# Designing a minibinder against an ASCH domain

A tryptophan sat at the heart of this site, among aliphatic side chains and a phenylalanine-bearing loop, with charged residues around the rim. The target was an ASCH domain-containing protein from Roseateles, and the binder was a helical miniprotein of 87 residues. All structures and binding outcomes here were computed, and none was measured in an assay.

Target sequence: MRTLSIRQPWAWLIAQGHKTIENRDWSTGYRGEFLIHAGAGIVQRDYREIAAHLDAELGILVPPFTDLDRVPRGGIVGVATLTGIVTESDDPFFQGPFGWKLANATPLHFIAAKGQLGWFDHPRPAALKEAA

Starting binder: DDDDDDDYKFSLQIFKFFLNLAFRRLKRGDITDPKDRREAKKIAKQARRNPEAFKKYLRILKEYLGDDDPLVKVLRKFYNRFFKGKR

Predicted structure:
Amino acid sequence: MRTLSIRQPWAWLIAQGHKTIENRDWSTGYRGEFLIHAGAGIVQRDYREIAAHLDAELGILVPPFTDLDRVPRGGIVGVATLTGIVTESDDPFFQGPFGWKLANATPLHFIAAKGQLGWFDHPRPAALKEAA
Amino acid sequence: DDDDDDDYKFSLQIFKFFLNLAFRRLKRGDITDPKDRREAKKIAKQARRNPEAFKKYLRILKEYLGDDDPLVKVLRKFYNRFFKGKR
């Protein structure tokens, strides 16, 4: 199943449906489901800063991340559907140059996995319902 | 894979996100004329990589949001990290 590596907290925000645009320097013709992989790397001060402002500005509480050692990293955290790509948007999560429009995001129980740049394959988790 | 370039890109994404939040605040409250909003949006886009444009944007934000606004404070922190020595 197609998988994309995304840094925290962006991966969690996507899986919860709070962030419906993923930013990439590259475009793709693919449309459909993909697994959200939370990347291993974290910049602690920036993570803490963004968590505070998500609450204050957008009303988004980033619970389980009050202890950075408990932030799920280095594995699958959810699934989403890539529905389209835009180059302009007023969404505060849009930065460009390519905004990947996402829908039907669902969190999954953590599955440890190594990340890779770009698209990569991971076995379809058993918790997912079969798609057509 | 923990690459220092990946950490820099992440910090830059955070900076761009805070610039977007600050512009959202300006658009909702204080800049209602569409012409003026287009000019503020242009300056906000330039502020991502131009220290002089960022200083101008920060002055606009301070005028409308106040010196002690949390977004003004956080943007000043990121300015020091990305533009330190480029004054």

Each design applied swaps to the parent, meaning the best binder so far, and was compared with it. Swaps always refer to the binder. At the start, binder helix 1 lay across the target's tryptophan, W10, while helix 4 ran beside the target helix bearing D46, E49, H53 and E57.

## The acidic rim and the hydrophobic patch

The R25E+F78L variant was predicted to be strongly detrimental. In helix 1, binder R25 had formed a salt bridge with target E57, and glutamate put like charges together instead. In helix 4, leucine lost the packing of F78 against target D46. A new bridge from binder K27 to target D90 apparently did not compensate.

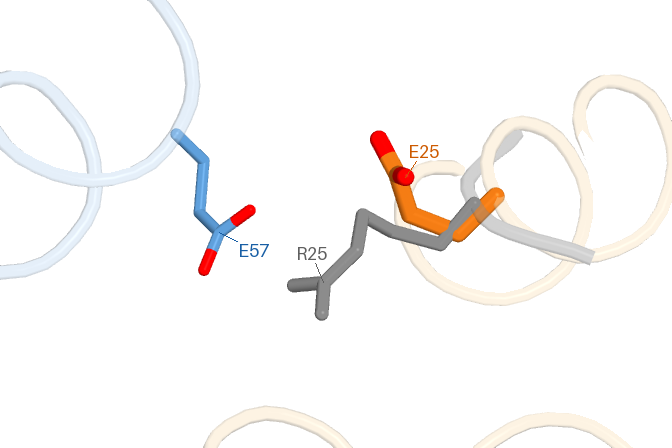
R25E beside target E57, with the old side chain in gray, the new one in orange and target residues in blue. Here and below, any dashes link polar atoms that lie close in one sampled model; some don't hold up in repeat predictions, and the text doesn't count them.

Against this target, S11G+N20W was computed to be highly unfavorable. In helix 1, S11 had hydrogen-bonded to target D46, and N20 to the backbone of target P92 and F94. Glycine tends to loosen helices, and tryptophan cannot reproduce an amide's bonding pattern. The complex could not be modelled reliably, so these explanations remained inferences.

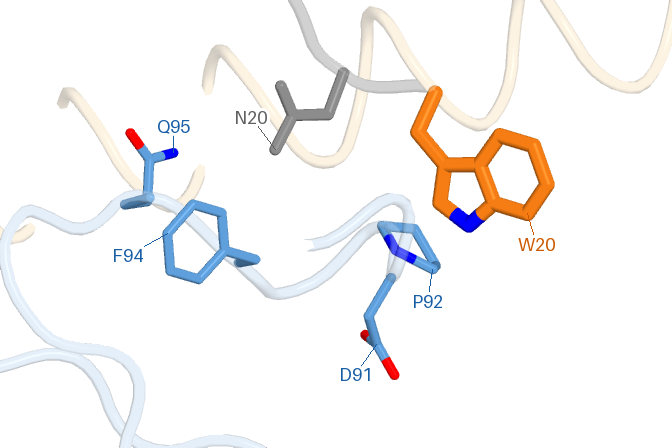
N20W near target D91, P92, F94 and Q95.

Predicted affinity fell sharply after Q13L+F17V. Binder Q13 had hydrogen-bonded to target W10 and the Q95 backbone, while F17 covered the hydrophobic patch of W10, I50, L54, L58, P92 and F93. No trustworthy binding arrangement emerged. Leucine's side chain cannot hydrogen-bond, and valine was perhaps too short for the patch.

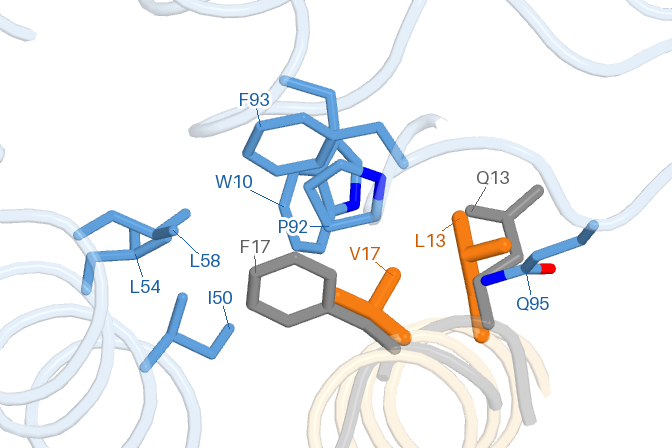
Q13L+F17V with target W10, I50, L54, L58, P92, F93 and Q95.

The K16M+F18K variant also came out as very detrimental in the prediction. Binder K16 had rested on target Q95, and F18 on target E49, I50 and H53. The new binder's placement was uncertain, but exchanging a broad ring for a charge in a packed spot was a plausible cost.

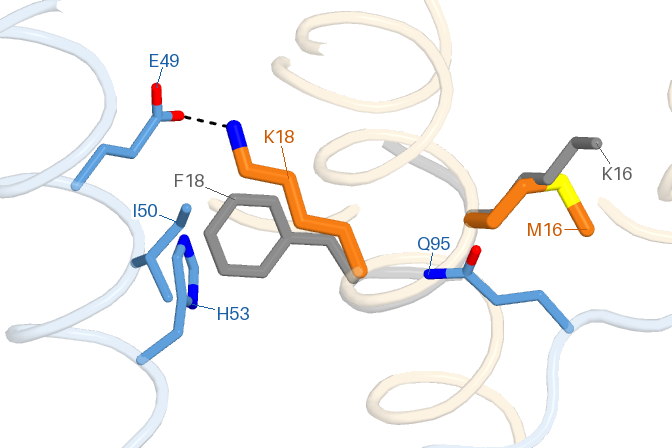
K16M+F18K near target E49, I50, H53 and Q95.

R25Q+F78I was modelled as strongly unfavorable. Neutral glutamine only grazed target E57, isoleucine made no lasting target contact, and binder K27 again paired with target D90. With no repulsion at position 25 this time, the result suggested that the lost salt bridge, the lost ring at 78, or both mattered.

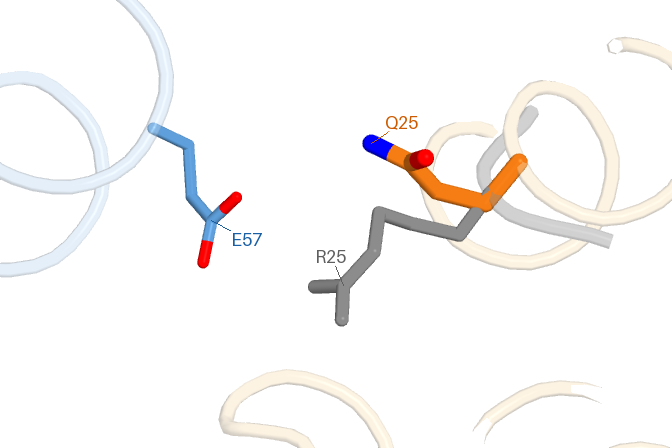
R25Q beside target E57.

Expected affinity was greatly reduced after S11L+I14P. Leucine gave up the serine's hydrogen bond to target D46, and proline barely reached target D46 and I50, where I14 had packed. Binder D6 and D7 also let go of target R7. Proline lacks a backbone NH and may have distorted helix 1.

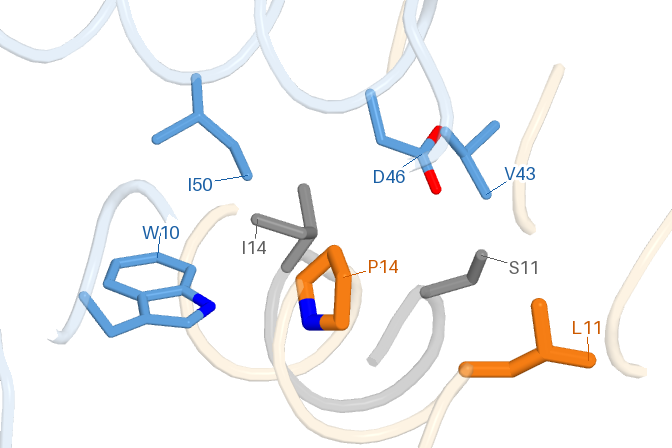
S11L+I14P near target W10, V43, D46 and I50.

## Helices 1 and 4 along the target's helical face

The verdict on R24Y+V74Y was a large predicted loss. In helix 1, Y24 packed on target L58 and P92, where arginine had made little contact. In helix 4, Y74 kept valine's partners, target E49 and H53. Farther away, binder D6, D7 and F10 each lost a contact, while D4 gained one. The added bulk may have shifted the binder.

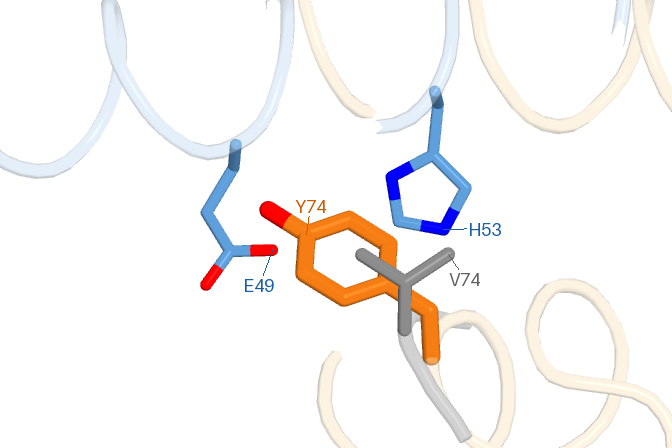
V74Y against target E49 and H53.

I14V+K77D was predicted to be favorable and became the parent. The smaller valine still packed on target D46 and I50, though binder F17 lost touch with I50. In helix 4, reversing the charge at 77 traded a salt bridge with target E49 for one with target R45. Aspartate may have offset the repulsion between R45 and binder R81, but neither swap was tested alone.

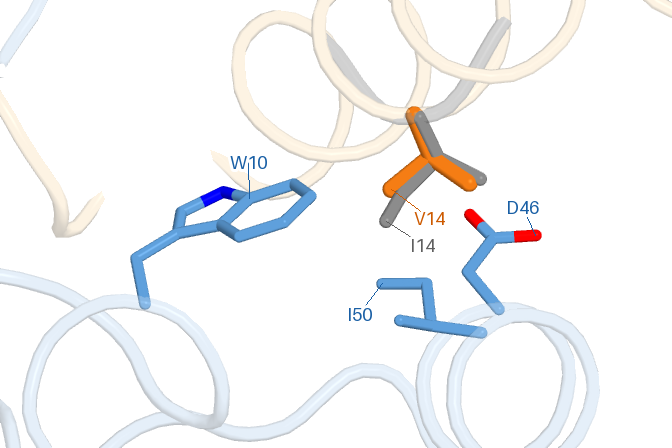
I14V near target W10, D46 and I50.

Modelled affinity was reduced after F17W+L21F. Binder W17 spread widely over the patch and hydrogen-bonded to the backbone of target P92, displacing, it seemed, binder N20 from that residue. F21 moved to target H53 and P92, leaving leucine's partners E57 and L58. Two enlarged side chains one turn apart probably crowded the site.

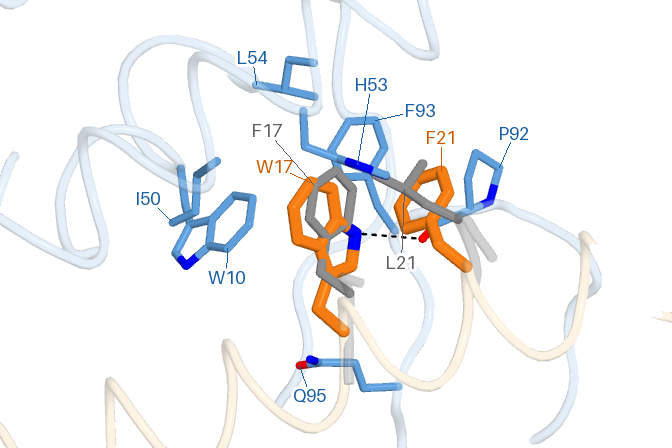
F17W+L21F among target W10, I50, H53, L54, P92, F93 and Q95.

## The binder's N-terminus and the H53–E57 edge

The D2E+D4V variant was predicted to be inconsequential, and the parent stayed. Neither aspartate, at the tip of helix 1, had held a steady contact. Binder E2 merely brushed target R24, and V4 brushed target R7 and L117, as befitted peripheral positions.

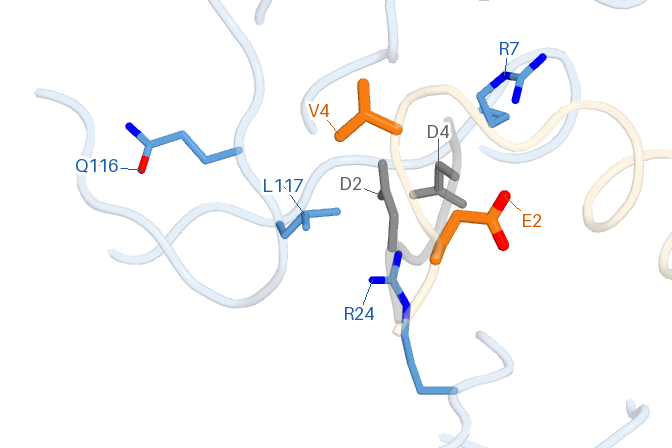
D2E+D4V, with the old binder laid onto the new pose, near target R7, R24, Q116 and L117.

K9I+L71M had essentially no computed effect and was not kept. Position 9 in helix 1 made no stable target contact with either residue. In helix 4, methionine lay against target E57 as leucine had, consistent with one nonpolar chain standing in for another.

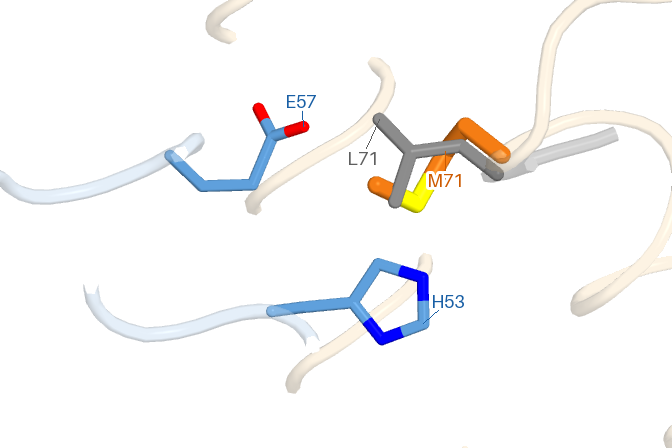
L71M near target H53 and E57.

Predicted affinity dropped after F17L+F18S. Binder L17 still packed on target W10, I50, L54 and F93. Serine, however, hardly touched target I50 and abandoned E49 and H53, and binder V74 lost E49 too. The gap left by the F18 ring was the likelier cause.

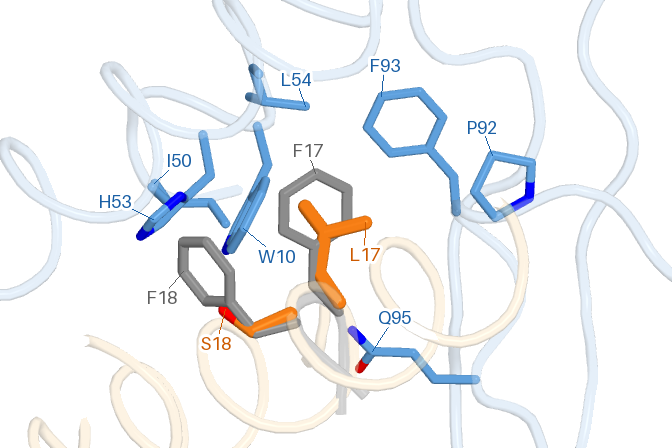
F17L+F18S near target W10, I50, H53, L54, P92, F93 and Q95.

The R28L+L71Q variant was computed to be severely detrimental. Late in helix 1, leucine lost the faint contact of R28 with target E57, while Q71 only skimmed target H53 and E57. The bridge from binder R25 to E57 also disappeared. Since methionine had been tolerated at 71, this edge may have needed nonpolar packing there, nearby positive charge, or both.

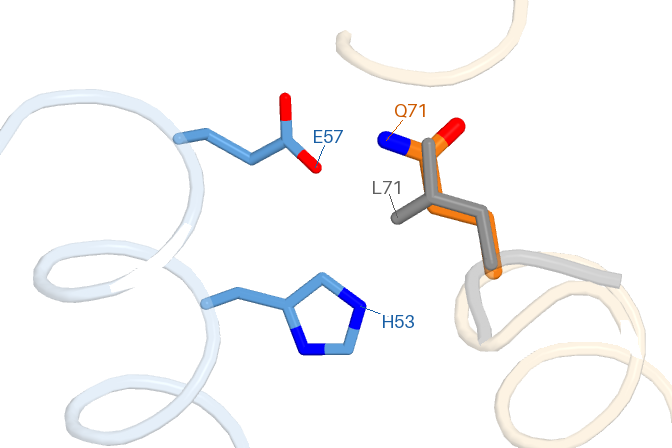
L71Q near target H53 and E57.

## The central contacts and the outlying positions

F17L+F78Y was favorable in the prediction and became the parent. Binder L17 packed on target W10, L54 and F93, and V14 now reached W10 as well. Y78 kept an aromatic ring against target D46 and added a hydrogen bond to it, a natural role for a hydroxyl beside a carboxylate. That bond was an appealing explanation, but the two swaps shared the credit.

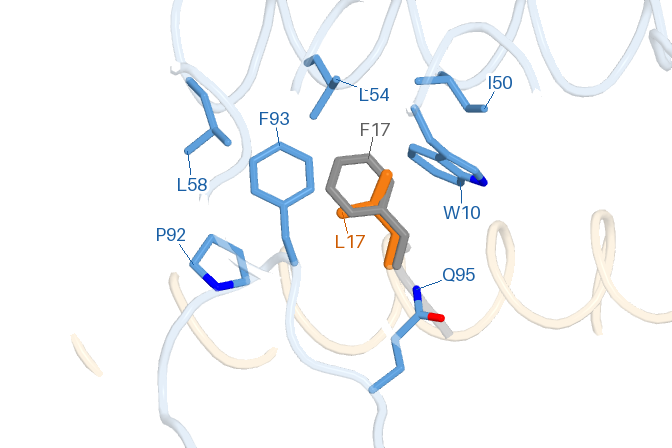
F17L with target W10, I50, L54, L58, P92, F93 and Q95.

Expected affinity was about unchanged after Y8L+R37I, so the parent remained. Neither position, in helices 1 and 2 respectively, engaged the target steadily before or after. A bridge from binder K27 to target D90 was lost at no evident cost.

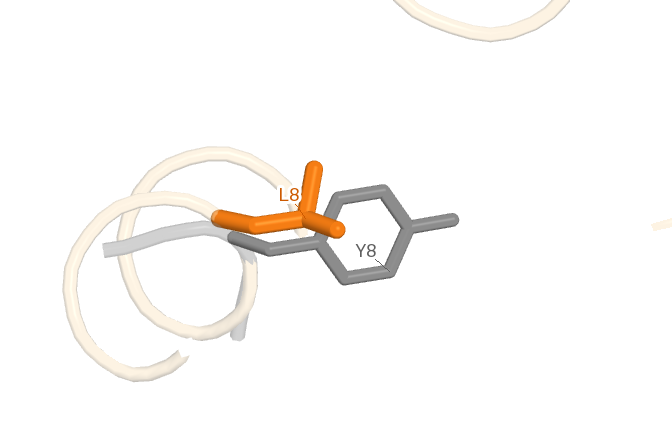
Y8L, with no target residue close enough to be drawn.

The V74S+G85I variant was predicted to make little difference and was set aside. Serine hydrogen-bonded to target E49 and H53 and still packed on H53, while binder Y78 gained packing on E49. Polar bonds may have roughly repaid the lost valine contact. Loop position 85 had no steady target partner in either form.

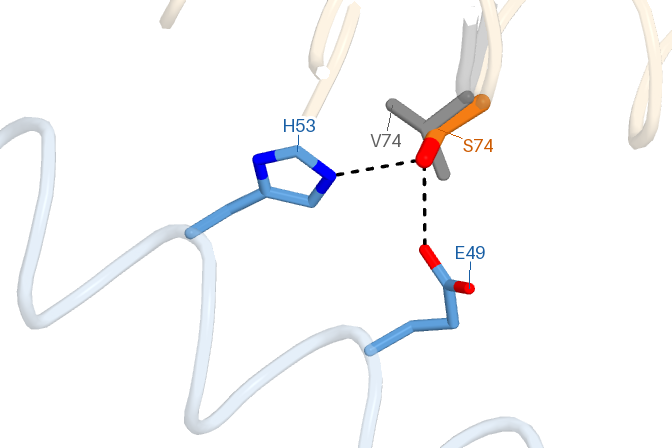
V74S beside target E49 and H53.

F10R+R59K was modelled as unfavorable. Binder F10 had packed on target R7, W10, V43, D46 and I50, whereas arginine kept only R7, a like charge. Binder D7 lost its salt bridge to R7, and Q13 its hydrogen bond to W10. Position 59, in helix 3, made no steady target contact, so suspicion fell mainly on F10R.

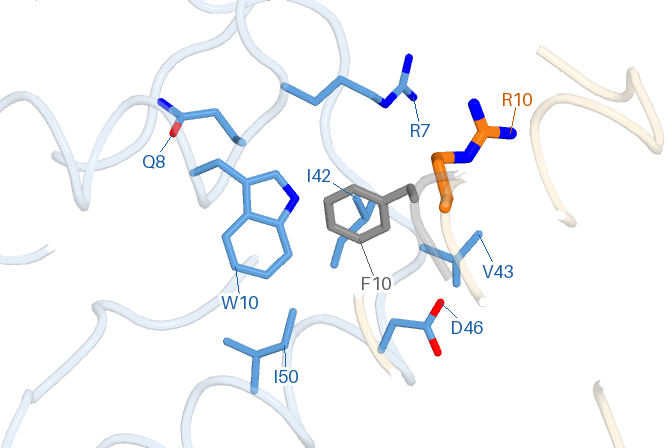
F10R among target R7, Q8, W10, I42, V43, D46 and I50.

Computed affinity was much reduced after S11D+L21V. Binder D11 bridged to target R45 but gave up the serine's hydrogen bond to D46, and binder F10 slipped off target R7 and D46. V21 retained target E57 and L58 but lost H53. An acid near D46 and a shorter chain at 21 could each have hurt.

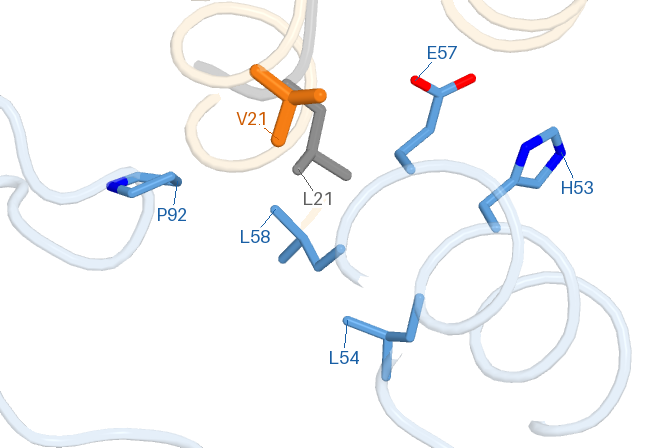
L21V near target H53, L54, E57, L58 and P92.

## What this target wants

The best design overall carried I14V+K77D+F17L+F78Y and was predicted to bind far better than the starting binder, with a confidently modelled interface.

Final binder: DDDDDDDYKFSLQVFKLFLNLAFRRLKRGDITDPKDRREAKKIAKQARRNPEAFKKYLRILKEYLGDDDPLVKVLRDYYNRFFKGKR

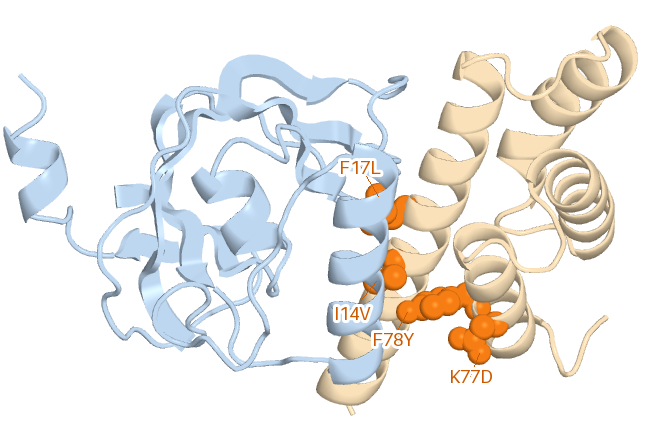
The final complex, with the target in pale blue, the binder in pale orange and side chains that differ from the start as orange spheres.

Because swaps came in pairs, preferences at single positions remained inferences. The predictions favored a nonpolar stripe on binder helix 1, with phenylalanine at 10 and 18, valine at 14 and leucine at 17 and 21. These covered target W10, V43, I50, H53, L54, L58 and F93. Around them, the favored designs kept hydrogen bonds from binder S11 to target D46, from Q13 to W10 and Q95, and from N20 to the backbone of P92 and F94.

At the rim, the predictions favored binder R25 and a nonpolar residue at 71 against target E57, aspartate at 77 facing target R45, and an aromatic at 78 against target D46, with tyrosine in the best design. Position 74 accepted valine or serine, and positions 2, 4, 8, 9, 37 and 85 tolerated the swaps tried.

The predictions argued against charges at binder positions 10, 11 and 18, proline or glycine in the middle of helix 1, and removing the arginine at 25 together with the ring at 78. They also disfavored paired bulky aromatics at 17 and 21 or at 24 and 74, where larger side chains made new contacts but seemed to disturb existing ones.